# Editing a nanobody against a BolA family regulator

The target is a BolA family transcriptional regulator from Alphaproteobacteria, possibly a single domain: MTVKKNIEKKLNNQLQPTLLEVIDESALHAGHAHSRPEGETHFRVRVASSAFNDISRIAAHRMVHDIIKDELSGPIHALSLETIKP

The starting binder is a 124-residue nanobody: QVQLVESGGGLVQPGGSLRLSCAASGFTSSIKTMAWFRQAPGKEREGVSWLSGKGGTTTYVDSVKDRFTISRHNANNTVYLQMNMLKPEDTAIYYCAATALITADYDEELFEYWGQGTQVTVSS

A model of the two together, with the target as the first chain:
């Protein structure tokens, strides 16, 4: 299963989001496209969930980081994350 | 338990250059993102540039793109901001900030550690 699909699966299971966008932006970060790198290293994630109600934005970001910690400690080099209250 | 110390600020003429440094000490192994923010007189503090993740991803706000460069020394605990082609509107207190999050967001709420700031003044 790809890193993208793992992220989607974990976030859907844990947050039951009303919006989930997981975009692999690895090609936008230059020279790796030609060398056939690992890929799936730079992600943009937008997630809307009622789980973010009544908590701070940094707490919502920590919640997402905890859910996908394996991916963040492994293949992901950079994450742009937007946590949205429905 | 992380301390950030900025240096390199000063007075410079329009079109000139300055290099800011931010040295981190303490439990720095937890830091995943370091960033520069600035606050101009009478304005809210805004993000300027970020360096995040183990690949060292860099991000810039549009107003400084192609003029400012964020970088890190191989020692991992010092981040630099090279500021070229400086304009009077770049006058501000520049702050170094750090967080344990892997993020490229400009929201200061996400940053846990802050330096005291260093003044940059661009004036003839």
């Amino acid at each position: 299963m790809t890193v993208k699909k793992n992220i989607e699966k974990k976030l859907n299971n844990q947050l039951q989001p009303t919006l989930l966008e997981v975009i692999d932006e690895s090609a936008l970060h230059a020279g790796h496209a030609h060398s056939r790198p690992e890929g799936e290293t730079h992600f943009r994630v937008r997630v809307a969930s009622s789980a973010f109600n009544d908590i701070s934005r940094i707490a919502a970001h920590r919640m997402v980081h905890d859910i996908i910690k394996d991916e963040l400690s492994g293949p992901i080099h950079a994450l742009s994350l937007e946590t949205i209250k429905p | 338990q992380v301390q950030l110390v900025e240096s390199g600020g000063g007075l410079v003429q329009p079109g000139g250059s300055l290099r800011l440094s931010c040295a981190a000490s303490g439990f720095t192994s937890s830091i995943k993102t370091m960033a520069w923010f600035r606050q101009a007189p009478g304005k809210e503090r805004e993000g300027v540039s970020w360096l995040s993740g183990k690949g060292g991803t860099t991000t810039y706000v549009d107003s400084v793109k192609d003029r400012f460069t964020i970088s890190r020394h191989n020692a991992n605990n010092t981040v630099y901001l090279q500021m070229n082609m400086l304009k009077p509107e770049d006058t501000a207190i520049y702050y170094c900030a750090a967080t344990a999050l892997i993020t490229a967001d400009y929201d200061e709420e996400l940053f846990e550690y802050w330096g005291q700031g260093t003044q940059v003044t661009v004036s003839s």

The target site spans helical residues Arg57, Ile58, His61, Arg62, His65, Leu72 and Ser73, loop residues Ile76 and His77, and strand residues His42 and Ala78 through Glu82. Nanobody numbering is sequential along the chain.

All structures and binding effects here are computed, and none of these binders has been made or tested. Each candidate is built on and compared with the baseline, the best design so far. The starting nanobody has no reliable pose on the target.

## 1. What do proline in place of Lys54 and isoleucine in place of Leu101 do?

These binder positions lie in CDR2 and CDR3 respectively, with no known contacts. The candidate scores below the baseline. Its placement is also uncertain, so contacts offer no explanation.

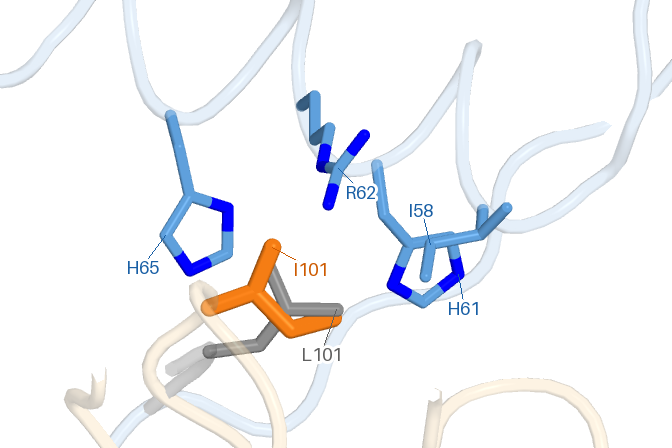
Isoleucine in place of Leu101 near target His61 and His65, with the old side chain gray, the new one orange and target residues blue. Dashes in these pictures mark polar contacts in a single prediction; the text counts only contacts that most of the models share.

## 2. How about phenylalanine in place of Leu101 and arginine in place of Thr103?

Neither original CDR3 residue has an established partner. Predicted affinity decreases. The edits add bulk and positive charge, but without a credible pose neither can be blamed.

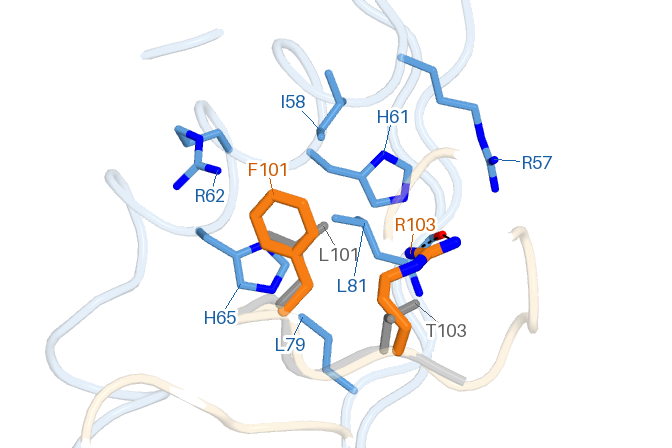
Phe101 and Arg103 with target His61, His65 and Leu79.

## 3. What follows from phenylalanine in place of Ile102 and proline in place of Glu112?

Both sit in CDR3, their contacts unknown. The pair underperforms in silico. Proline restricts the backbone, though the unresolved pose leaves the cause open.

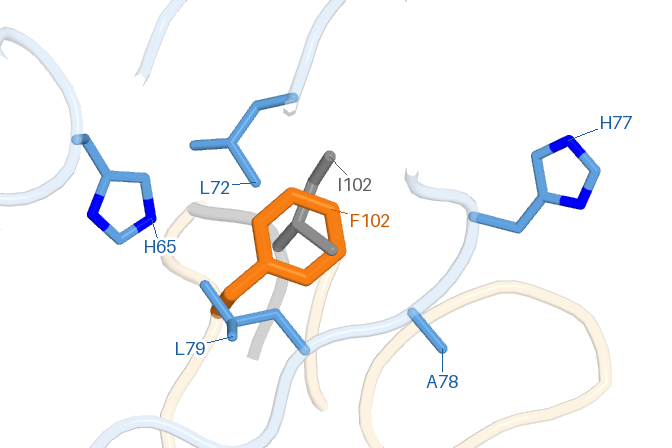
Phe102 with target His65, Leu72 and His77.

## 4. Does aspartate in place of Lys54 matter?

This reverses the charge of a CDR2 residue with no known partner. Predicted affinity is about unchanged, and the baseline stays. The nanobody still finds no definite position.

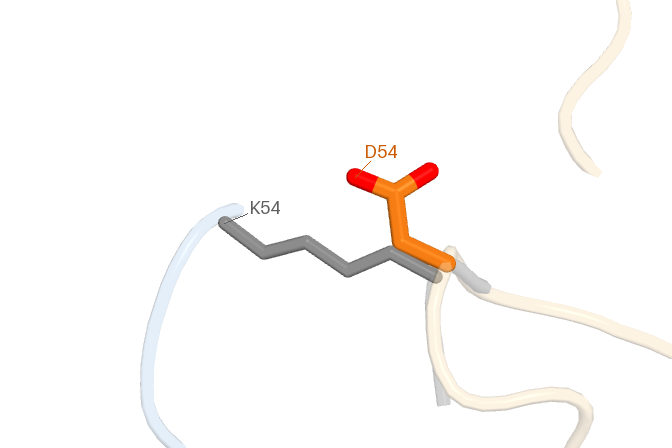
Aspartate in place of Lys54, with the old binder overlaid on the new pose and no target residue in range.

## 5. What about tyrosine in place of Asp107 and isoleucine in place of Leu110?

Neither CDR3 residue has dependable contacts. Together, the edits are expected to enhance affinity, and the candidate becomes the baseline.

A clear pose appears. Tyr107 lies against target Arg57 and His61, and Ile110 against both of those and Ile58. An aromatic ring suits the flat faces of arginine and histidine, and isoleucine adds nonpolar packing, so the pair plausibly anchors CDR3 on this helix.

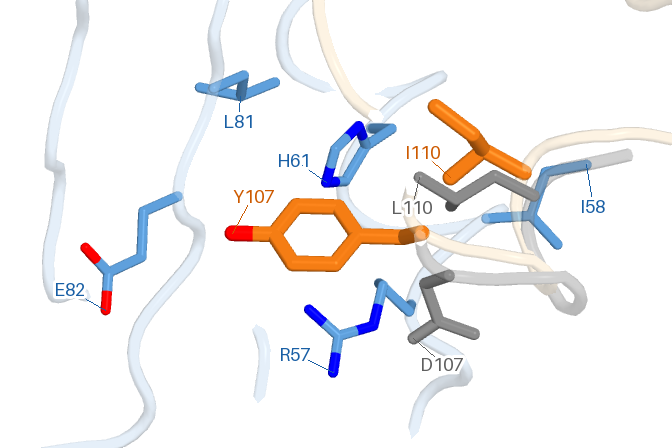
Tyr107 and Ile110 with target Arg57, Ile58 and His61.

## 6. How do tyrosine in place of Asp105 and threonine in place of Tyr107 fare?

Asp105 rests against target Ser80 and Leu81, hydrogen-bonding to the serine and the leucine's backbone. Tyr107 covers target Arg57 and His61. Predicted affinity decreases sharply, and the pose becomes unreliable. Losing the carboxylate, the ring at 107 or both could be responsible.

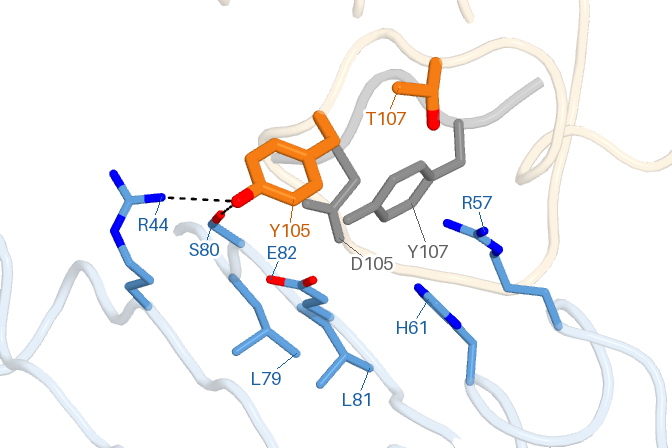
Tyr105 and Thr107 with target Arg57, His61, Ser80 and Leu81.

## 7. What happens with tyrosine in place of Leu101 and leucine in place of Ile110?

Leu101 touches target His65, while Ile110 meets target Arg57, Ile58 and His61. The candidate scores far below the baseline and cannot be placed with confidence. Both edits reshape side chains facing the helix, which may spoil the fit.

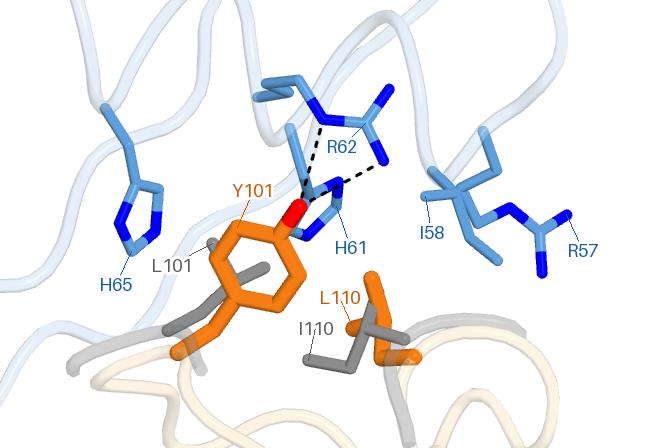
Tyr101 and Leu110 with target Ile58, His61 and His65.

## 8. And methionine in place of Leu101 with proline in place of Ile110?

The outgoing residues again line the target helix from Arg57 to His65. This combination is expected to hurt badly. No trustworthy pose remains. Methionine is more flexible than leucine and proline constrains the loop, so either might disturb the packing.

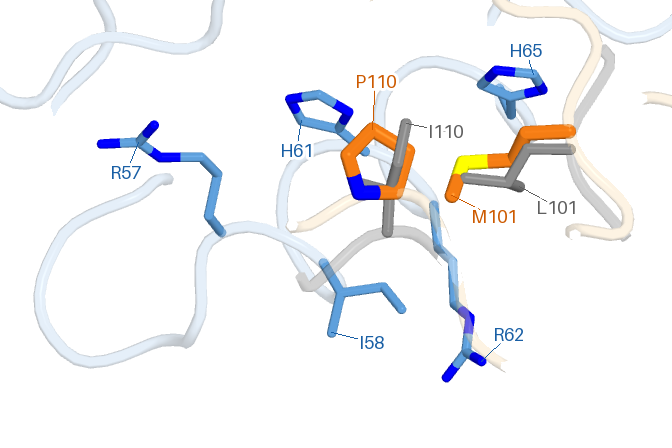
Met101 and Pro110 with target Ile58, His61 and His65.

## 9. What does glycine in place of Glu112 change?

Glu112 leans on target Ile58 and forms a salt bridge with target Arg62. The edit is expected to reduce affinity, and the pose turns uncertain. Glycine offers neither charge nor side-chain packing, and probably loosens CDR3 too.

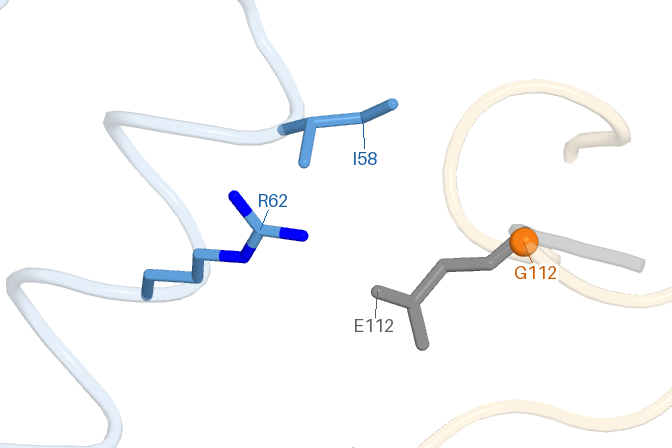
Gly112 with target Ile58 and Arg62.

## 10. Where do isoleucine in place of Asp105 and serine in place of Ile110 lead?

Asp105 hydrogen-bonds to the target strand, and Ile110 sits against the helix. The candidate underperforms heavily in silico, with no settled pose. Isoleucine's side chain cannot hydrogen-bond and serine has little nonpolar surface, so both attachments may suffer.

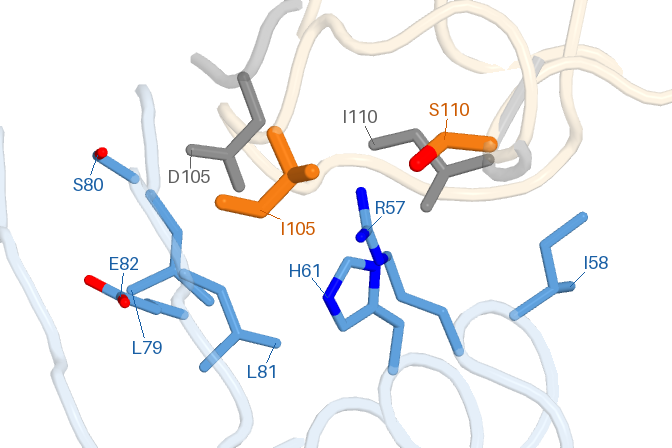
Ile105 and Ser110 with target Arg57, Ile58, His61 and Ser80.

## 11. How do histidine in place of Gly55 and leucine in place of Ile102 compare?

Gly55 in CDR2 has no lasting contact. Ile102 touches target Leu72, and its backbone hydrogen-bonds to target His65. Predicted affinity increases, making this the baseline.

His55 packs against and hydrogen-bonds to target His77, while Leu102 settles on target Ile76 and His77. Binder Lys54 loses its hydrogen bonds to the target backbone at Leu72, Gly74 and Ile76. Closer packing around His77 seems to outweigh that loss.

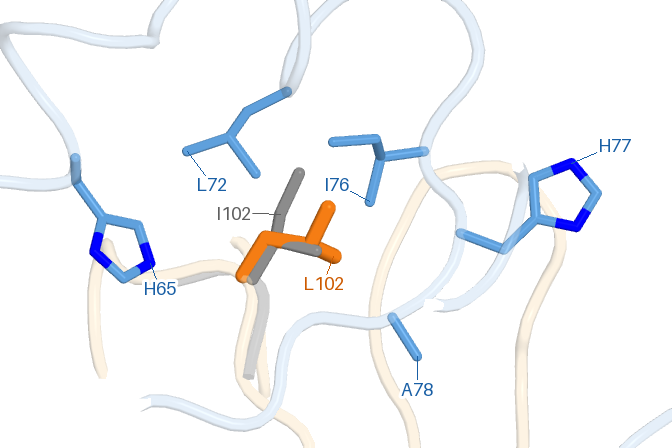
Leu102 with target Leu72, Ile76 and His77.

## 12. What comes of threonine in place of Ala104?

Ala104 touches target Ser80 and shares a backbone-to-backbone hydrogen bond with target Leu79. This candidate outperforms the baseline in silico and replaces it.

Thr104 gives up the Ser80 contact but keeps the backbone pairing, and its hydroxyl also bonds to the Leu79 backbone. That addition likely explains the gain, and threonine generally suits strand geometry.

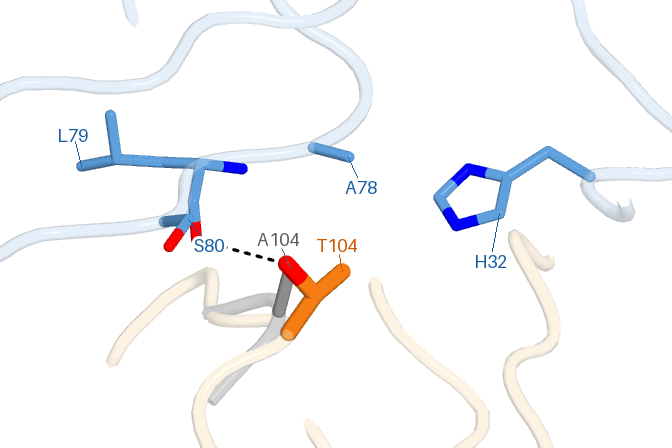
Thr104 with target Ala78, Leu79 and Ser80.

## 13. What about aspartate in place of Ser52 and leucine in place of Asp105?

Ser52 in CDR2 only grazes target His77, while Asp105 bonds to target Ser80 and the Leu81 backbone. A steep drop in affinity is predicted, and the pose is no longer dependable. Losing those hydrogen bonds is a likely cause, though the new charge at 52 could contribute.

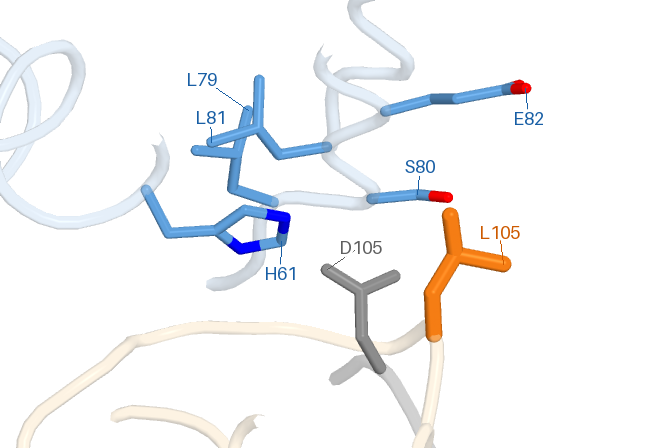
Leu105 with target Ser80, Leu81 and Glu82.

## 14. Does valine in place of Leu102 make a difference?

Leu102 nestles against target Ile76 and His77. The edit is expected to hurt. Val102 makes a backbone hydrogen bond to target His65 but loses the packing, probably because it is too short to reach the loop.

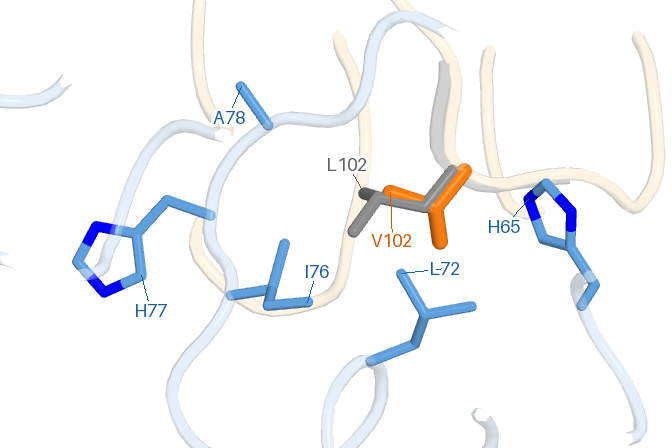
Val102 with target His65, Ile76 and His77.

## 15. What do histidine in place of Trp50 and phenylalanine in place of Tyr106 do?

Neither Trp50 in CDR2 nor Tyr106 in CDR3 consistently touches the target. The pair scores above the baseline and is carried forward. The new residues also lack steady contacts, but binder Thr104 now packs against target Ala78, suggesting an indirect adjustment of the loop.

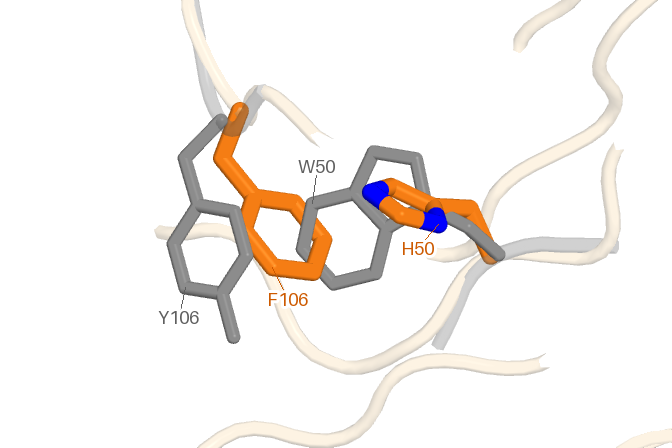
His50 and Phe106, with no target residue near enough to show.

## 16. How does leucine fare in place of both Asp105 and Ile110?

Asp105 bonds to the target strand, and Ile110 covers target Arg57, Ile58 and His61. The edits are expected to reduce affinity greatly.

Leu110 keeps the same partners, but Leu105 merely brushes target Ser80 through Glu82. Binder Leu101 gains target His61, and Tyr107 trades that histidine for a hydrogen bond to target Glu82. Leu102 and Thr104 slip off target Ile76 and Ala78 respectively. The missing aspartate bonds are the likelier cause, although neither edit is isolated.

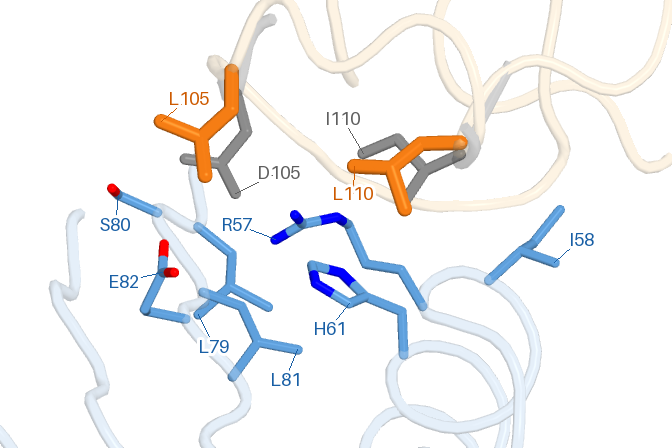
Leu105 and Leu110 with target Arg57, Ile58, His61 and Ser80.

## 17. What happens with aspartate in place of Tyr107?

The tyrosine spans target Arg57 and His61. Restoring the original residue underperforms in silico. Asp107 touches Arg57 and forms a salt bridge with it but leaves His61, which binder Leu101 now contacts. The ring's broad packing appears to be worth more than an added charge pair.

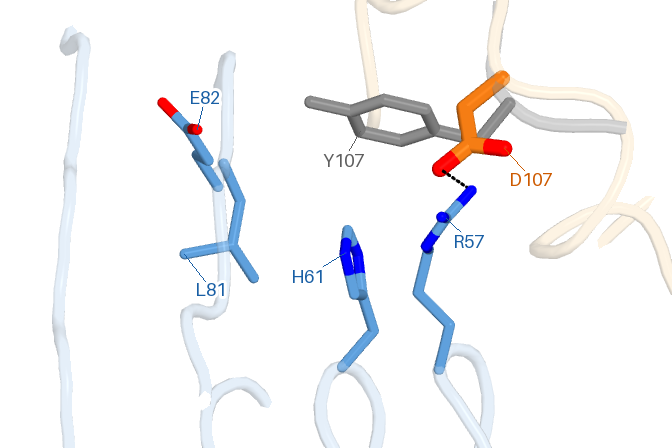
Asp107 with target Arg57 and His61.

## 18. How about isoleucine in place of Gly53 and tyrosine in place of Phe111?

Neither Gly53 in CDR2 nor Phe111 in CDR3 has a stable target contact. The combination is expected to help and becomes the baseline.

Their replacements have none either. Binder Lys54 gains a hydrogen bond to the backbone of target Ser73, while binder Thr57 loses its bond to the backbone of target His77. CDR2 may shift, but this exchange does not clearly explain the gain.

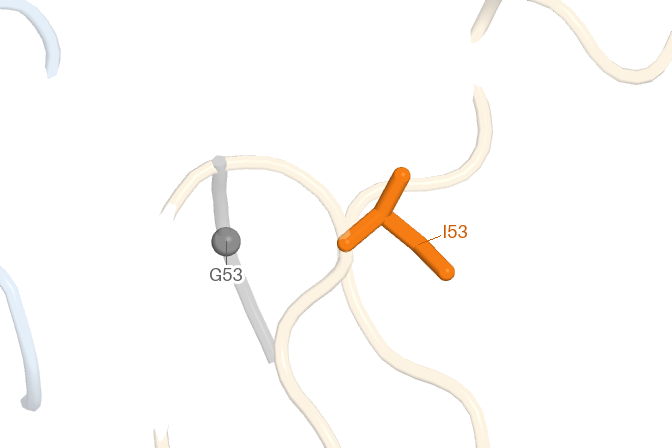
Isoleucine in place of Gly53, with no target residue in range.

## 19. What does histidine in place of Leu101 bring?

Leu101 rests against target His65. Predicted affinity decreases steeply. His101 touches both His61 and His65 on the target, but binder Leu102 loses its backbone hydrogen bond to His65. The ring may nudge the loop out of position, suggesting that leucine's shape matters more than extra contact.

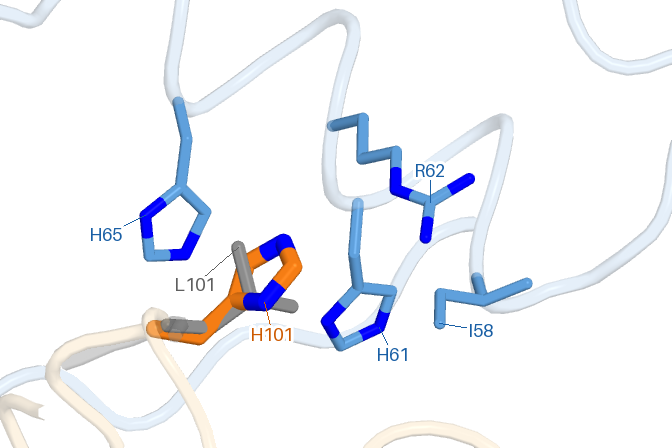
His101 with target His61 and His65.

## What the predictions favor for this target

The best design is candidate 18, which scores far above the start and has a confidently modelled interface: QVQLVESGGGLVQPGGSLRLSCAASGFTSSIKTMAWFRQAPGKEREGVSHLSIKHGTTTYVDSVKDRFTISRHNANNTVYLQMNMLKPEDTAIYYCAATALLTTDFYEEIYEYWGQGTQVTVSS

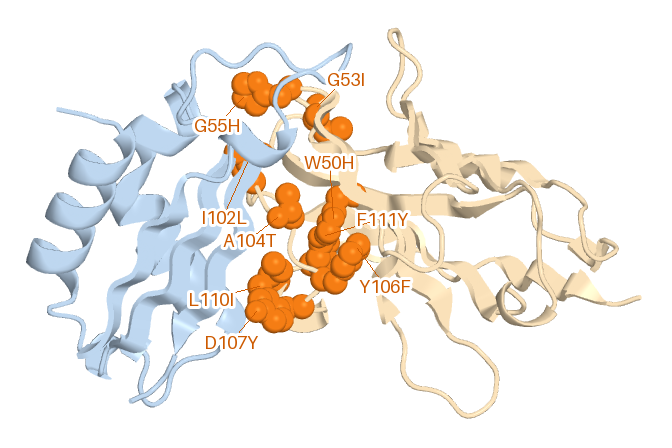
The final complex, with the target pale blue, the binder pale orange and side chains that differ from the start as orange spheres.

It retains His50, Ile53, His55, Leu102, Thr104, Phe106, Tyr107, Ile110 and Tyr111. The edits at 50, 53, 106 and 111 arrive in pairs and make no steady target contact, so their individual value is unknown.

Along the target helix from Arg57 to His65, the predictions favor nonpolar and aromatic packing: leucine at binder position 101, tyrosine at 107 and isoleucine at 110. Binder Glu109 and Glu112 add salt bridges to target Arg57 and Arg62 respectively.

The target strand calls for small polar side chains, with binder Thr104 bonding to Leu79 and Asp105 to Ser80 and Leu81. At the loop around target His77, the predictions favor leucine's reach at 102, accompanied by His55 in CDR2.

Edits to avoid, each predicted to hurt on its own, are histidine at 101, valine at 102, aspartate at 107 and glycine at 112. Every candidate that replaces Asp105 or Ile110 also scores far lower, though always alongside a second edit, so the predictions favor keeping both.